Engineering a minibinder against an alphaproteobacterial toxin

The target is a toxin from Alphaproteobacteria, or possibly one domain of it. The site is a mostly helical surface on which acidic side chains lie among hydrophobic ones.

Target sequence: MPAEERYSLRLTPQAEDDMEEIWLHGVAEWSPEQADRYIDGITAVFDLLCAMPGIARERPEFNPPVRIHPSGAHLIIYRTIGVRLDVLRVLGGRQNWPILLEVLE

Starting minibinder, 74 residues: MKLSIYRFRRIRHVVFEADGNLFIFEKPPGTDFEDDEESAEFFVSEFAEAAGLSESEFREAREELLALLERKSR

Backbone model:
């Protein structure tokens, strides 16, 4: 069987900050162990997206265009560049994420 | 002391769990630690002051945090 090629994963600095904020919130609300498990869940979805980057449609209403996929209570905002998958943000579903995406860099 | 230390990939925050209590510390704004020993000194000193660590507890916390910081990311 032909081997599937996975995209390489990159988190932007803003996405890294988002992940740390999620972790800190989990530590405060639950426990360090629960926070780690929640982060592991998001990371597993990153692996899924790297294997199937087109699972979410591209949304041209944003600049640059992005794809959006959920994980738990959060939304993963990403795009592809060649065979690289860039996670731009990881935002709470209740955040005003359309406005937050206007300042992507 | 029963000590556990947690950090996220980028060491902006360190969490110490000691005897069922959590202590959370953040790098000061604009701080750029040059190496792991400088980072460990900052965080363990903050923890020691907050938790009232003995000298032996300080050394234990420092050694454990240094080991955590030196682990390679994959």
């Amino acid at each position: 069987m032909p081997a599937e090629e996975r995209y390489s994963l990159r988190l932007t600095p803003q996405a890294e900050d988002d992940m740390e904020e999620i972790w800190l919130h989990g530590v405060a609300e639950w426990s360090p162990e629960q926070a780690d498990r929640y982060i592991d869940g998001i990371t597993a979805v990153f692996d899924l997206l790297c294997a199937m980057p087109g699972i979410a449609r591209e949304r041209p209403e944003f600049n640059p265009p992005v794809r959006i996929h959920p994980s738990g209570a959060h939304l993963i905002i990403y795009r592809t560049i060649g065979v690289r998958l860039d996670v731009l943000r990881v935002l709470g579903g209740r955040q005003n994420w359309p406005i937050l995406l206007e300042v992507l860099e | 002391m029963k000590l556990s230390i947690y950090r996220f990939r980028r060491i902006r925050h360190v969490v110490f769990e000691a005897d069922g209590n959590l202590f959370i510390f953040e790098k000061p704004p604009g701080t750029d630690f040059e190496d792991d020993e400088e980072s460990a000194e900052f965080f363990v000193s903050e923890f020691a002051e907050a938790a009232g660590l003995s000298e032996s507890e300080f050394r234990e916390a420092r050694e454990e945090l240094l080991a955590l910081l030196e682990r390679k990311s994959r």

The binder meets this site with three strands and a loop. From the strands, Tyr6 and Leu22 rest against target Pro32, Val15 against target Trp23 and Val27, and His13 against target Glu20 and Leu24. The loop between the first two strands carries Phe8, Arg9, Arg10 and Arg12.

All structures here are computed, and every effect on binding is judged from how a prediction rates the interface, without any measurement. Each design makes one substitution in the binder and is compared with the reference, the best design up to that point.

Design 1. The substitution p.Arg9Tyr ranks far worse than the starting reference. This loop arginine only grazes target Leu11 and Thr43, yet with tyrosine the binder cannot be placed reliably. Such light contacts do not explain the size of the loss.

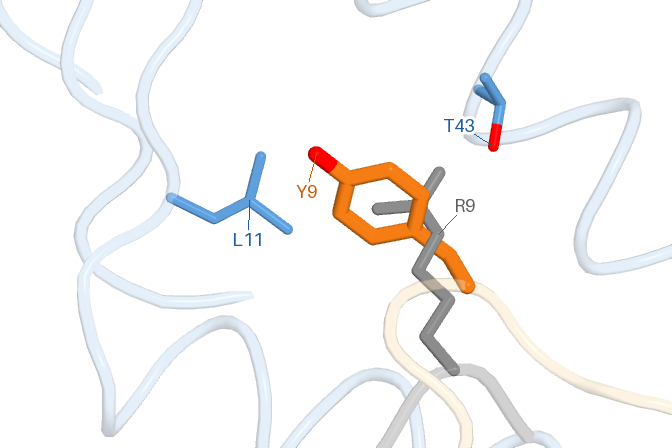
The p.Arg9Tyr substitution near target Leu11 and Thr43, with the old side chain gray, the new one orange and target residues blue. Each close-up shows one of several predicted models, with close polar atoms joined by dashes; the text goes by what most predictions agree on, which may be fewer bonds.

Design 2. With p.Val15Met, the binder comes out far behind in the prediction. Valine, on the second strand, sits against target Trp23 and Val27, whereas the methionine variant has no dependable placement. Both are hydrophobic, so the longer side chain may simply fit poorly.

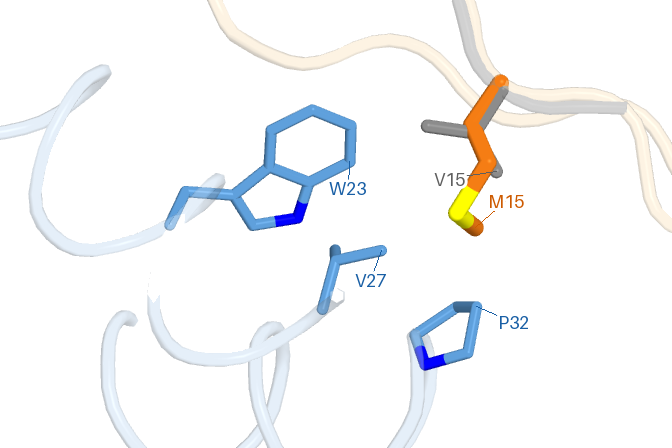
The p.Val15Met variant laid onto the reference pose, with target Trp23, Val27 and Pro32.

Design 3. Shortening the same side chain, p.Val15Ala, is predicted to impair binding. The modelled complex becomes uncertain, perhaps because a single methyl group cannot cover target Trp23 and Val27. Taken with methionine, this suggests a preference for valine's size or its strand-favoring branched shape.

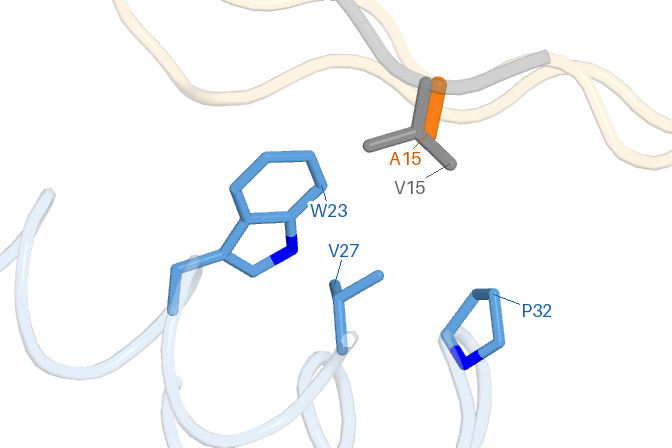
Binder p.Val15Ala beside target Trp23, Val27 and Pro32.

Design 4. The loop substitution p.Phe8Val underperforms by a wide margin in silico. The phenyl ring lies against target Met19, Glu20, Trp23 and Ile39. Valine is shorter and branches close to the backbone, but the prediction is too unsure to show what it touches.

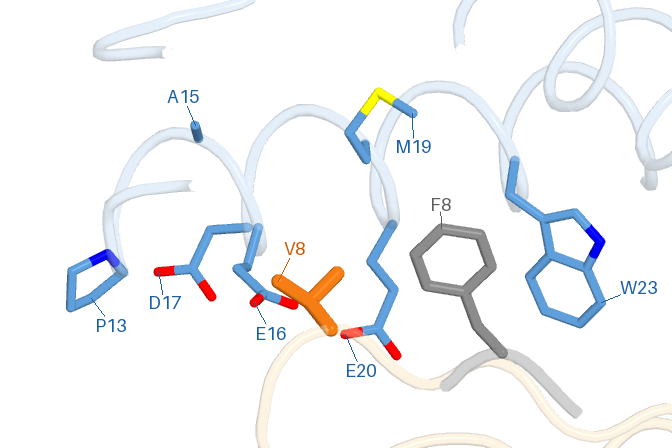
The p.Phe8Val variant overlaid on the reference pose, near target Met19, Glu20 and Trp23.

Design 5. A charge reversal on the first strand, p.Arg7Glu, is predicted to destabilize the complex greatly. Arg7 only brushes target Trp23, and the variant finds no clear position on the target. Repulsion between glutamate and the acidic site may contribute.

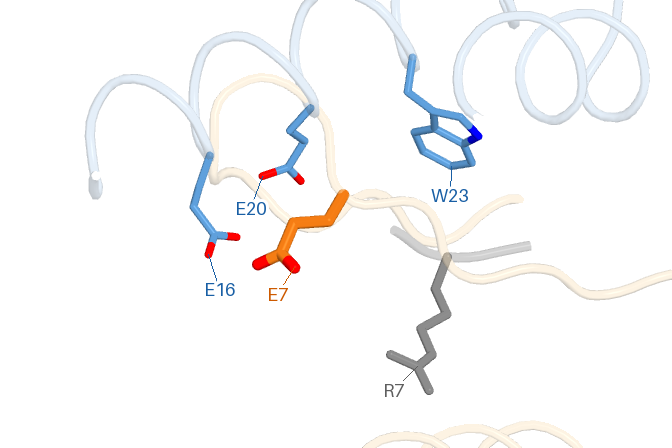
The p.Arg7Glu variant superimposed on the reference pose, with target Glu16, Glu20 and Trp23.

Design 6. The p.Phe8Ile variant ranks far worse. The ring's contacts with target Met19, Glu20, Trp23 and Ile39 give way to an uncertain arrangement. Isoleucine and valine are both hydrophobic and branched at the beta carbon, a combination that appears to suit this loop position poorly.

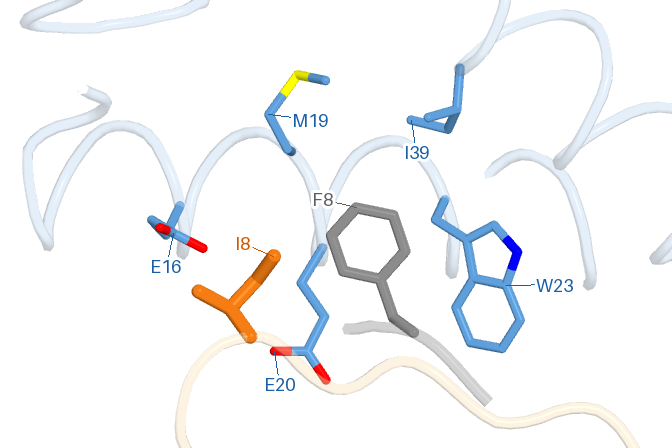
The p.Phe8Ile variant laid onto the reference pose, among target Met19, Glu20, Trp23 and Ile39.

Design 7. Introducing p.Arg9Ile is predicted to impair binding severely. Arginine's faint contacts with target Leu11 and Thr43 have no trustworthy counterpart in the variant. Tyrosine and isoleucine differ in shape but both remove a positive charge, which may matter near an acidic surface.

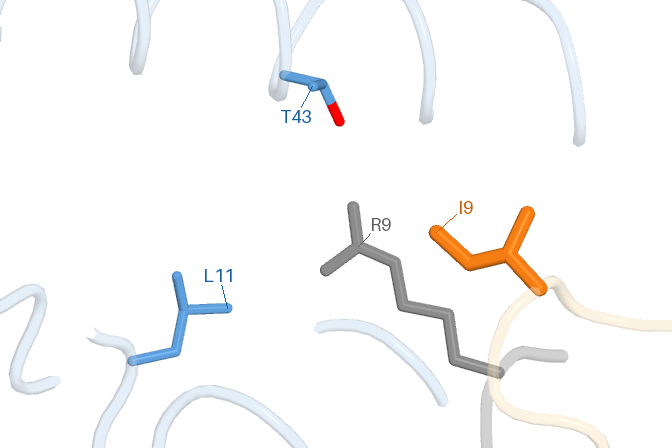
Binder p.Arg9Ile with target Leu11 and Thr43.

Design 8. At the next loop position, p.Arg10Leu comes out behind in the prediction. Arg10 leans on target Glu16 and forms a salt bridge with Asp17. Leucine cannot pair with a carboxylate, which probably helps explain why the binder's placement becomes doubtful.

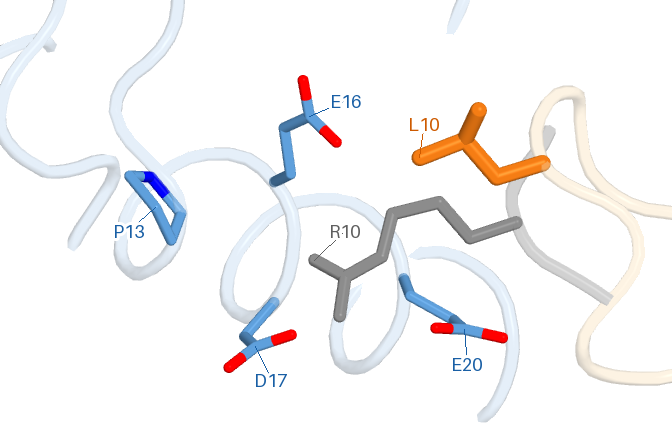
Binder p.Arg10Leu near target Glu16, Asp17 and Glu20.

Design 9. On the third strand, p.Leu22Lys ranks worse than the reference. Leucine offers a nonpolar surface to the ring of target Pro32, while the lysine variant yields no convincing complex. A flexible, charged side chain is plausibly a poorer partner for proline.

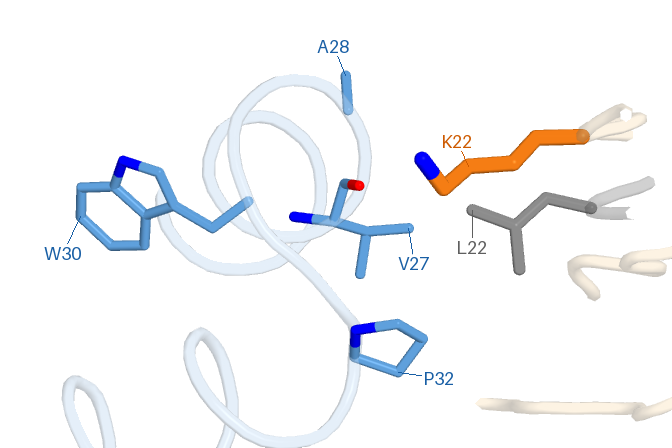
Binder p.Leu22Lys beside target Val27, Trp30 and Pro32.

Design 10. An aromatic replacement, p.Leu22Phe, underperforms heavily in silico. Leucine's contact with target Pro32 again gives way to an unresolved interface. Hydrophobicity alone seems insufficient here, and the rigid ring may be too bulky.

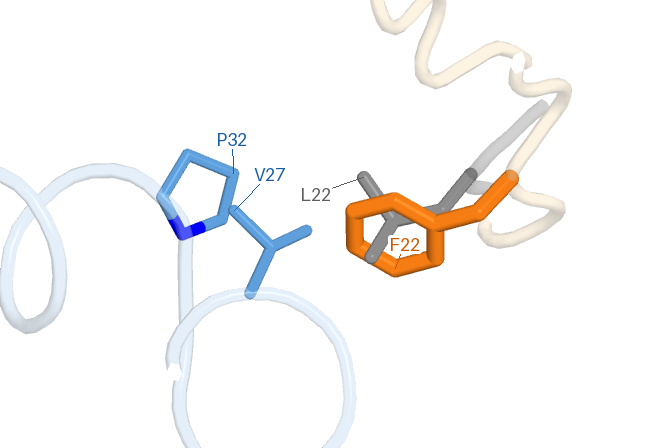
Binder p.Leu22Phe with target Val27 and Pro32.

Design 11. The substitution p.Arg10Met is predicted to destabilize the complex. Methionine could imitate arginine's long stem against target Glu16, but not its salbridge to Asp17, and no reliable arrangement emerges. As with leucine, the missing charge is the likely cause.

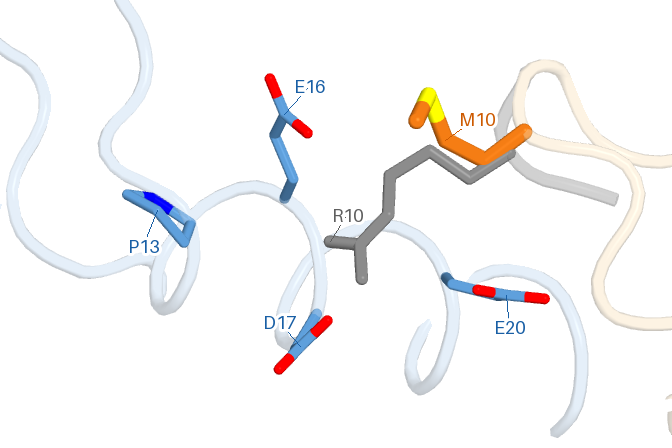
Binder p.Arg10Met near target Glu16, Asp17 and Glu20.

Design 12. With p.Phe8Ser, the binder comes out far ahead in the prediction and becomes the reference. Serine gives up the ring's contacts with target Met19 and Ile39, stays against Trp23 and gains a hydrogen bond to Glu20. Elsewhere, binder Arg10 and Arg12 lose their respective salt bridges to target Asp17 and Glu20, and binder Val15 leaves target Val27. A small polar residue may let the loop settle in a way that phenylalanine, valine and isoleucine do not, outweighing these losses.

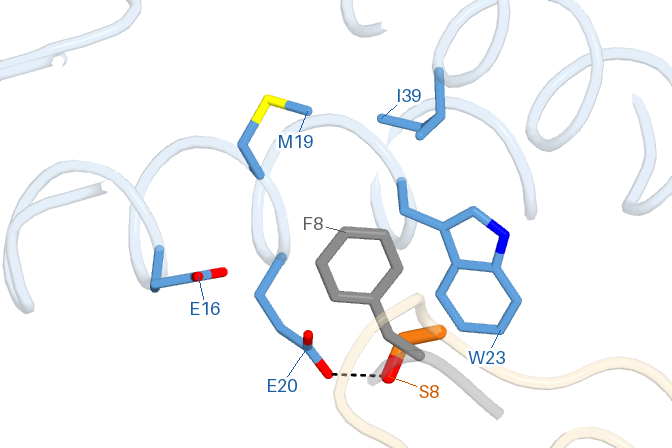
Binder p.Phe8Ser among target Met19, Glu20, Trp23 and Ile39.

Design 13. Added to the Ser8 reference, p.Arg7Asn ranks far worse. Arg7 makes only glancing contact with target Trp23 and Asp36, yet asparagine leaves the binder's position unsettled. Since a neutral replacement suffers as an acidic one did, arginine's charge or its role in the strand may matter, though the contacts do not decide this.

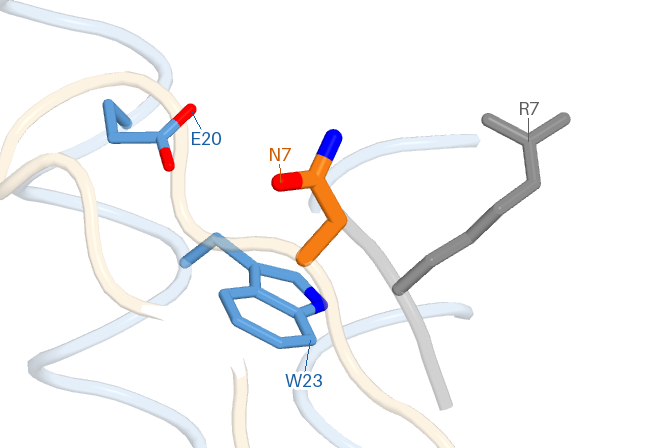
The p.Arg7Asn variant overlaid on the reference pose, with target Glu20 and Trp23.

Design 14. Removing a side chain with p.Tyr6Gly is predicted to impair binding greatly. Tyrosine covers target Pro32 and Glu33, and without it no well-defined complex appears. Glycine offers no comparable surface and may also loosen the first strand.

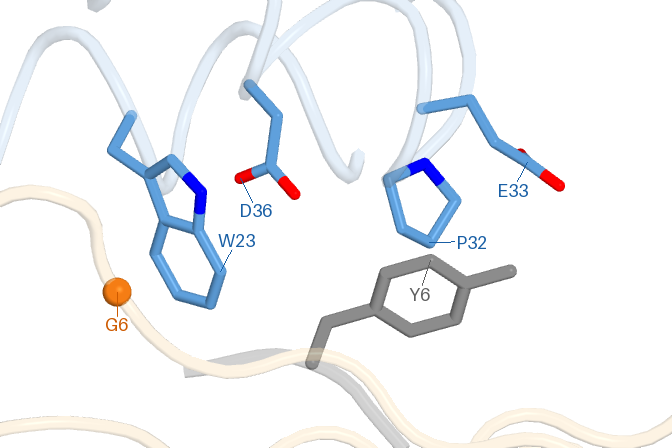
The p.Tyr6Gly variant superimposed on the reference pose, near target Pro32 and Glu33.

Design 15. The p.Tyr6Glu variant falls far behind in the prediction. Its placement is uncertain, with nothing dependable replacing the ring against target Pro32 and Glu33. Glutamate probably compounds the loss of aromatic surface by bringing negative charge to an acidic region.

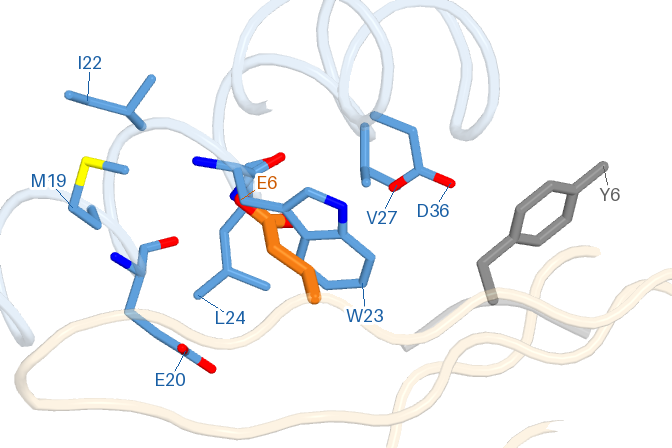
The p.Tyr6Glu variant laid onto the reference pose, with target Glu20, Trp23, Val27 and Asp36.

Design 16. On the second strand, p.His13Leu is predicted to destabilize the complex severely. His13 hydrogen-bonds to target Glu20 through both backbone and side chain, and nestles against Glu20 and Leu24. The leucine variant cannot be positioned with confidence, which suggests that the polar ring supplies something a hydrocarbon cannot.

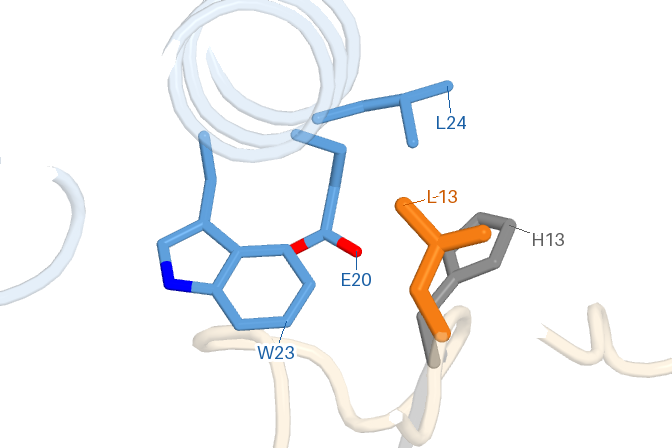
Binder p.His13Leu beside target Glu20, Trp23 and Leu24.

Design 17. The substitution p.Tyr6Gln underperforms in silico. Glutamine keeps the contact with target Pro32 but loses the one with Glu33. The setback is smaller than with glycine or glutamate, consistent with a neutral side chain of some length partly replacing the ring.

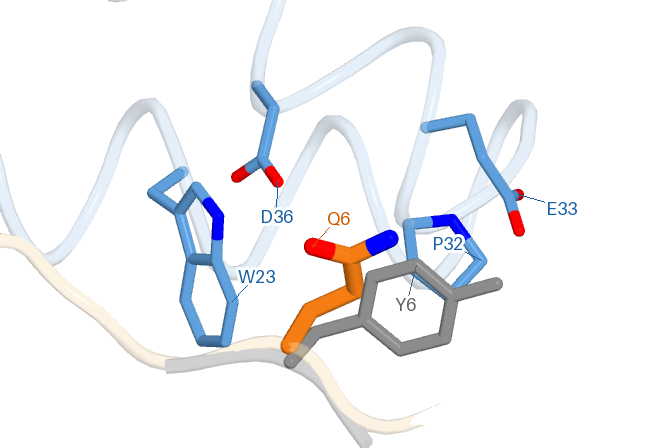
Binder p.Tyr6Gln near target Pro32 and Glu33.

Design 18. Trimming a third-strand residue with p.Ile24Val is predicted to improve binding, and this design, which retains Ser8, becomes the reference. Binder Ile24 scarcely reaches target Val27, and valine makes no consistent target contact. The contacts do not explain the gain, which might come from subtler packing within the binder.

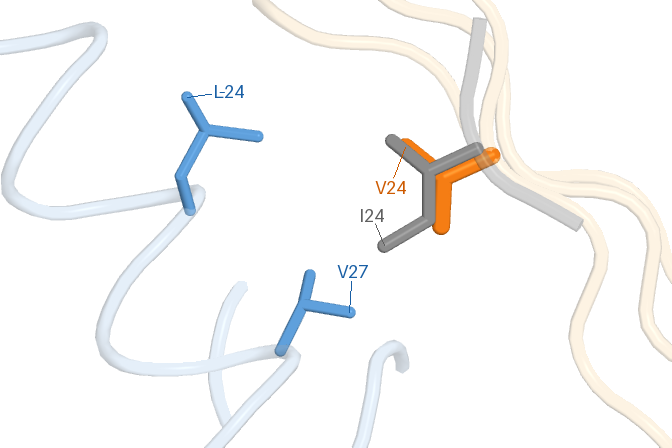
Binder p.Ile24Val with target Leu24 and Val27.

Design 19. Repeated in the reference carrying Ser8 and Val24, p.Arg9Tyr ranks far worse. Here Arg9 forms a salt bridge with target Glu16 and rests against Met19. Tyrosine lies against target Leu11, Met19 and Thr43, but that packing apparently cannot make up for the lost charge pair.

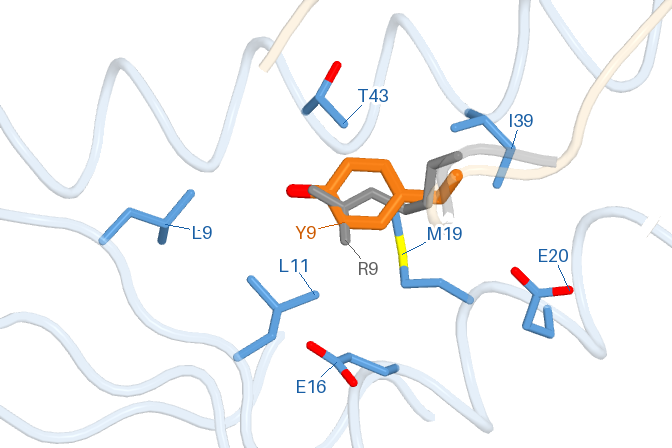
Binder p.Arg9Tyr among target Leu11, Glu16, Met19 and Thr43.

The best overall is design 18, which carries p.Phe8Ser and p.Ile24Val. It ranks far better than the starting binder, and its interface is predicted with confidence.

Final sequence: MKLSIYRSRRIRHVVFEADGNLFVFEKPPGTDFEDDEESAEFFVSEFAEAAGLSESEFREAREELLALLERKSR

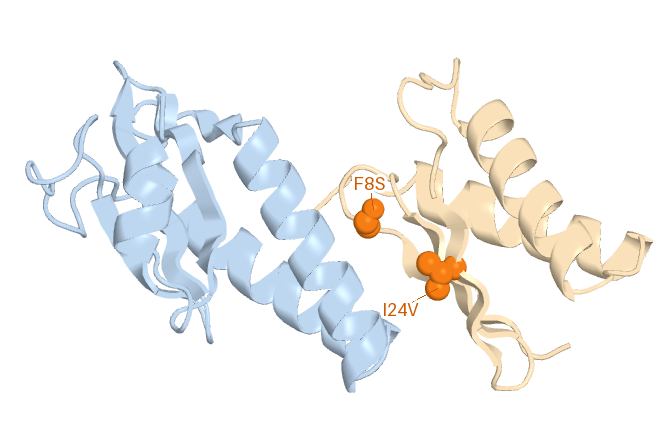
The final complex, with the target pale blue, the binder pale orange and the substituted side chains Ser8 and Val24 as orange spheres.

Against this target, the predictions favor a positively charged loop facing the acidic helical surface. In the final model, binder Arg9 and Arg10 pair with target Glu16, and binder Arg12 with target Asp17. Outside the loop, binder Arg74 pairs with target Asp36, although neither it nor Arg12 is tested by substitution. Target Glu20 is best served by hydrogen-bonding partners, a small serine at binder position 8 and histidine at 13.

On the binder's strands, the predictions favor closely fitted packing, with Val15 against target Trp23, and Tyr6 and Leu22 against target Pro32. They also prefer arginine at position 7 and valine over isoleucine at 24, despite little or no direct contact. The changes to avoid in the binder are removing the positive charge at 7, 9 or 10, placing a bulky or branched hydrophobic residue at 8, exchanging His13 for leucine, giving up the ring at 6, resizing Val15, and adding charge or aromatic bulk at 22.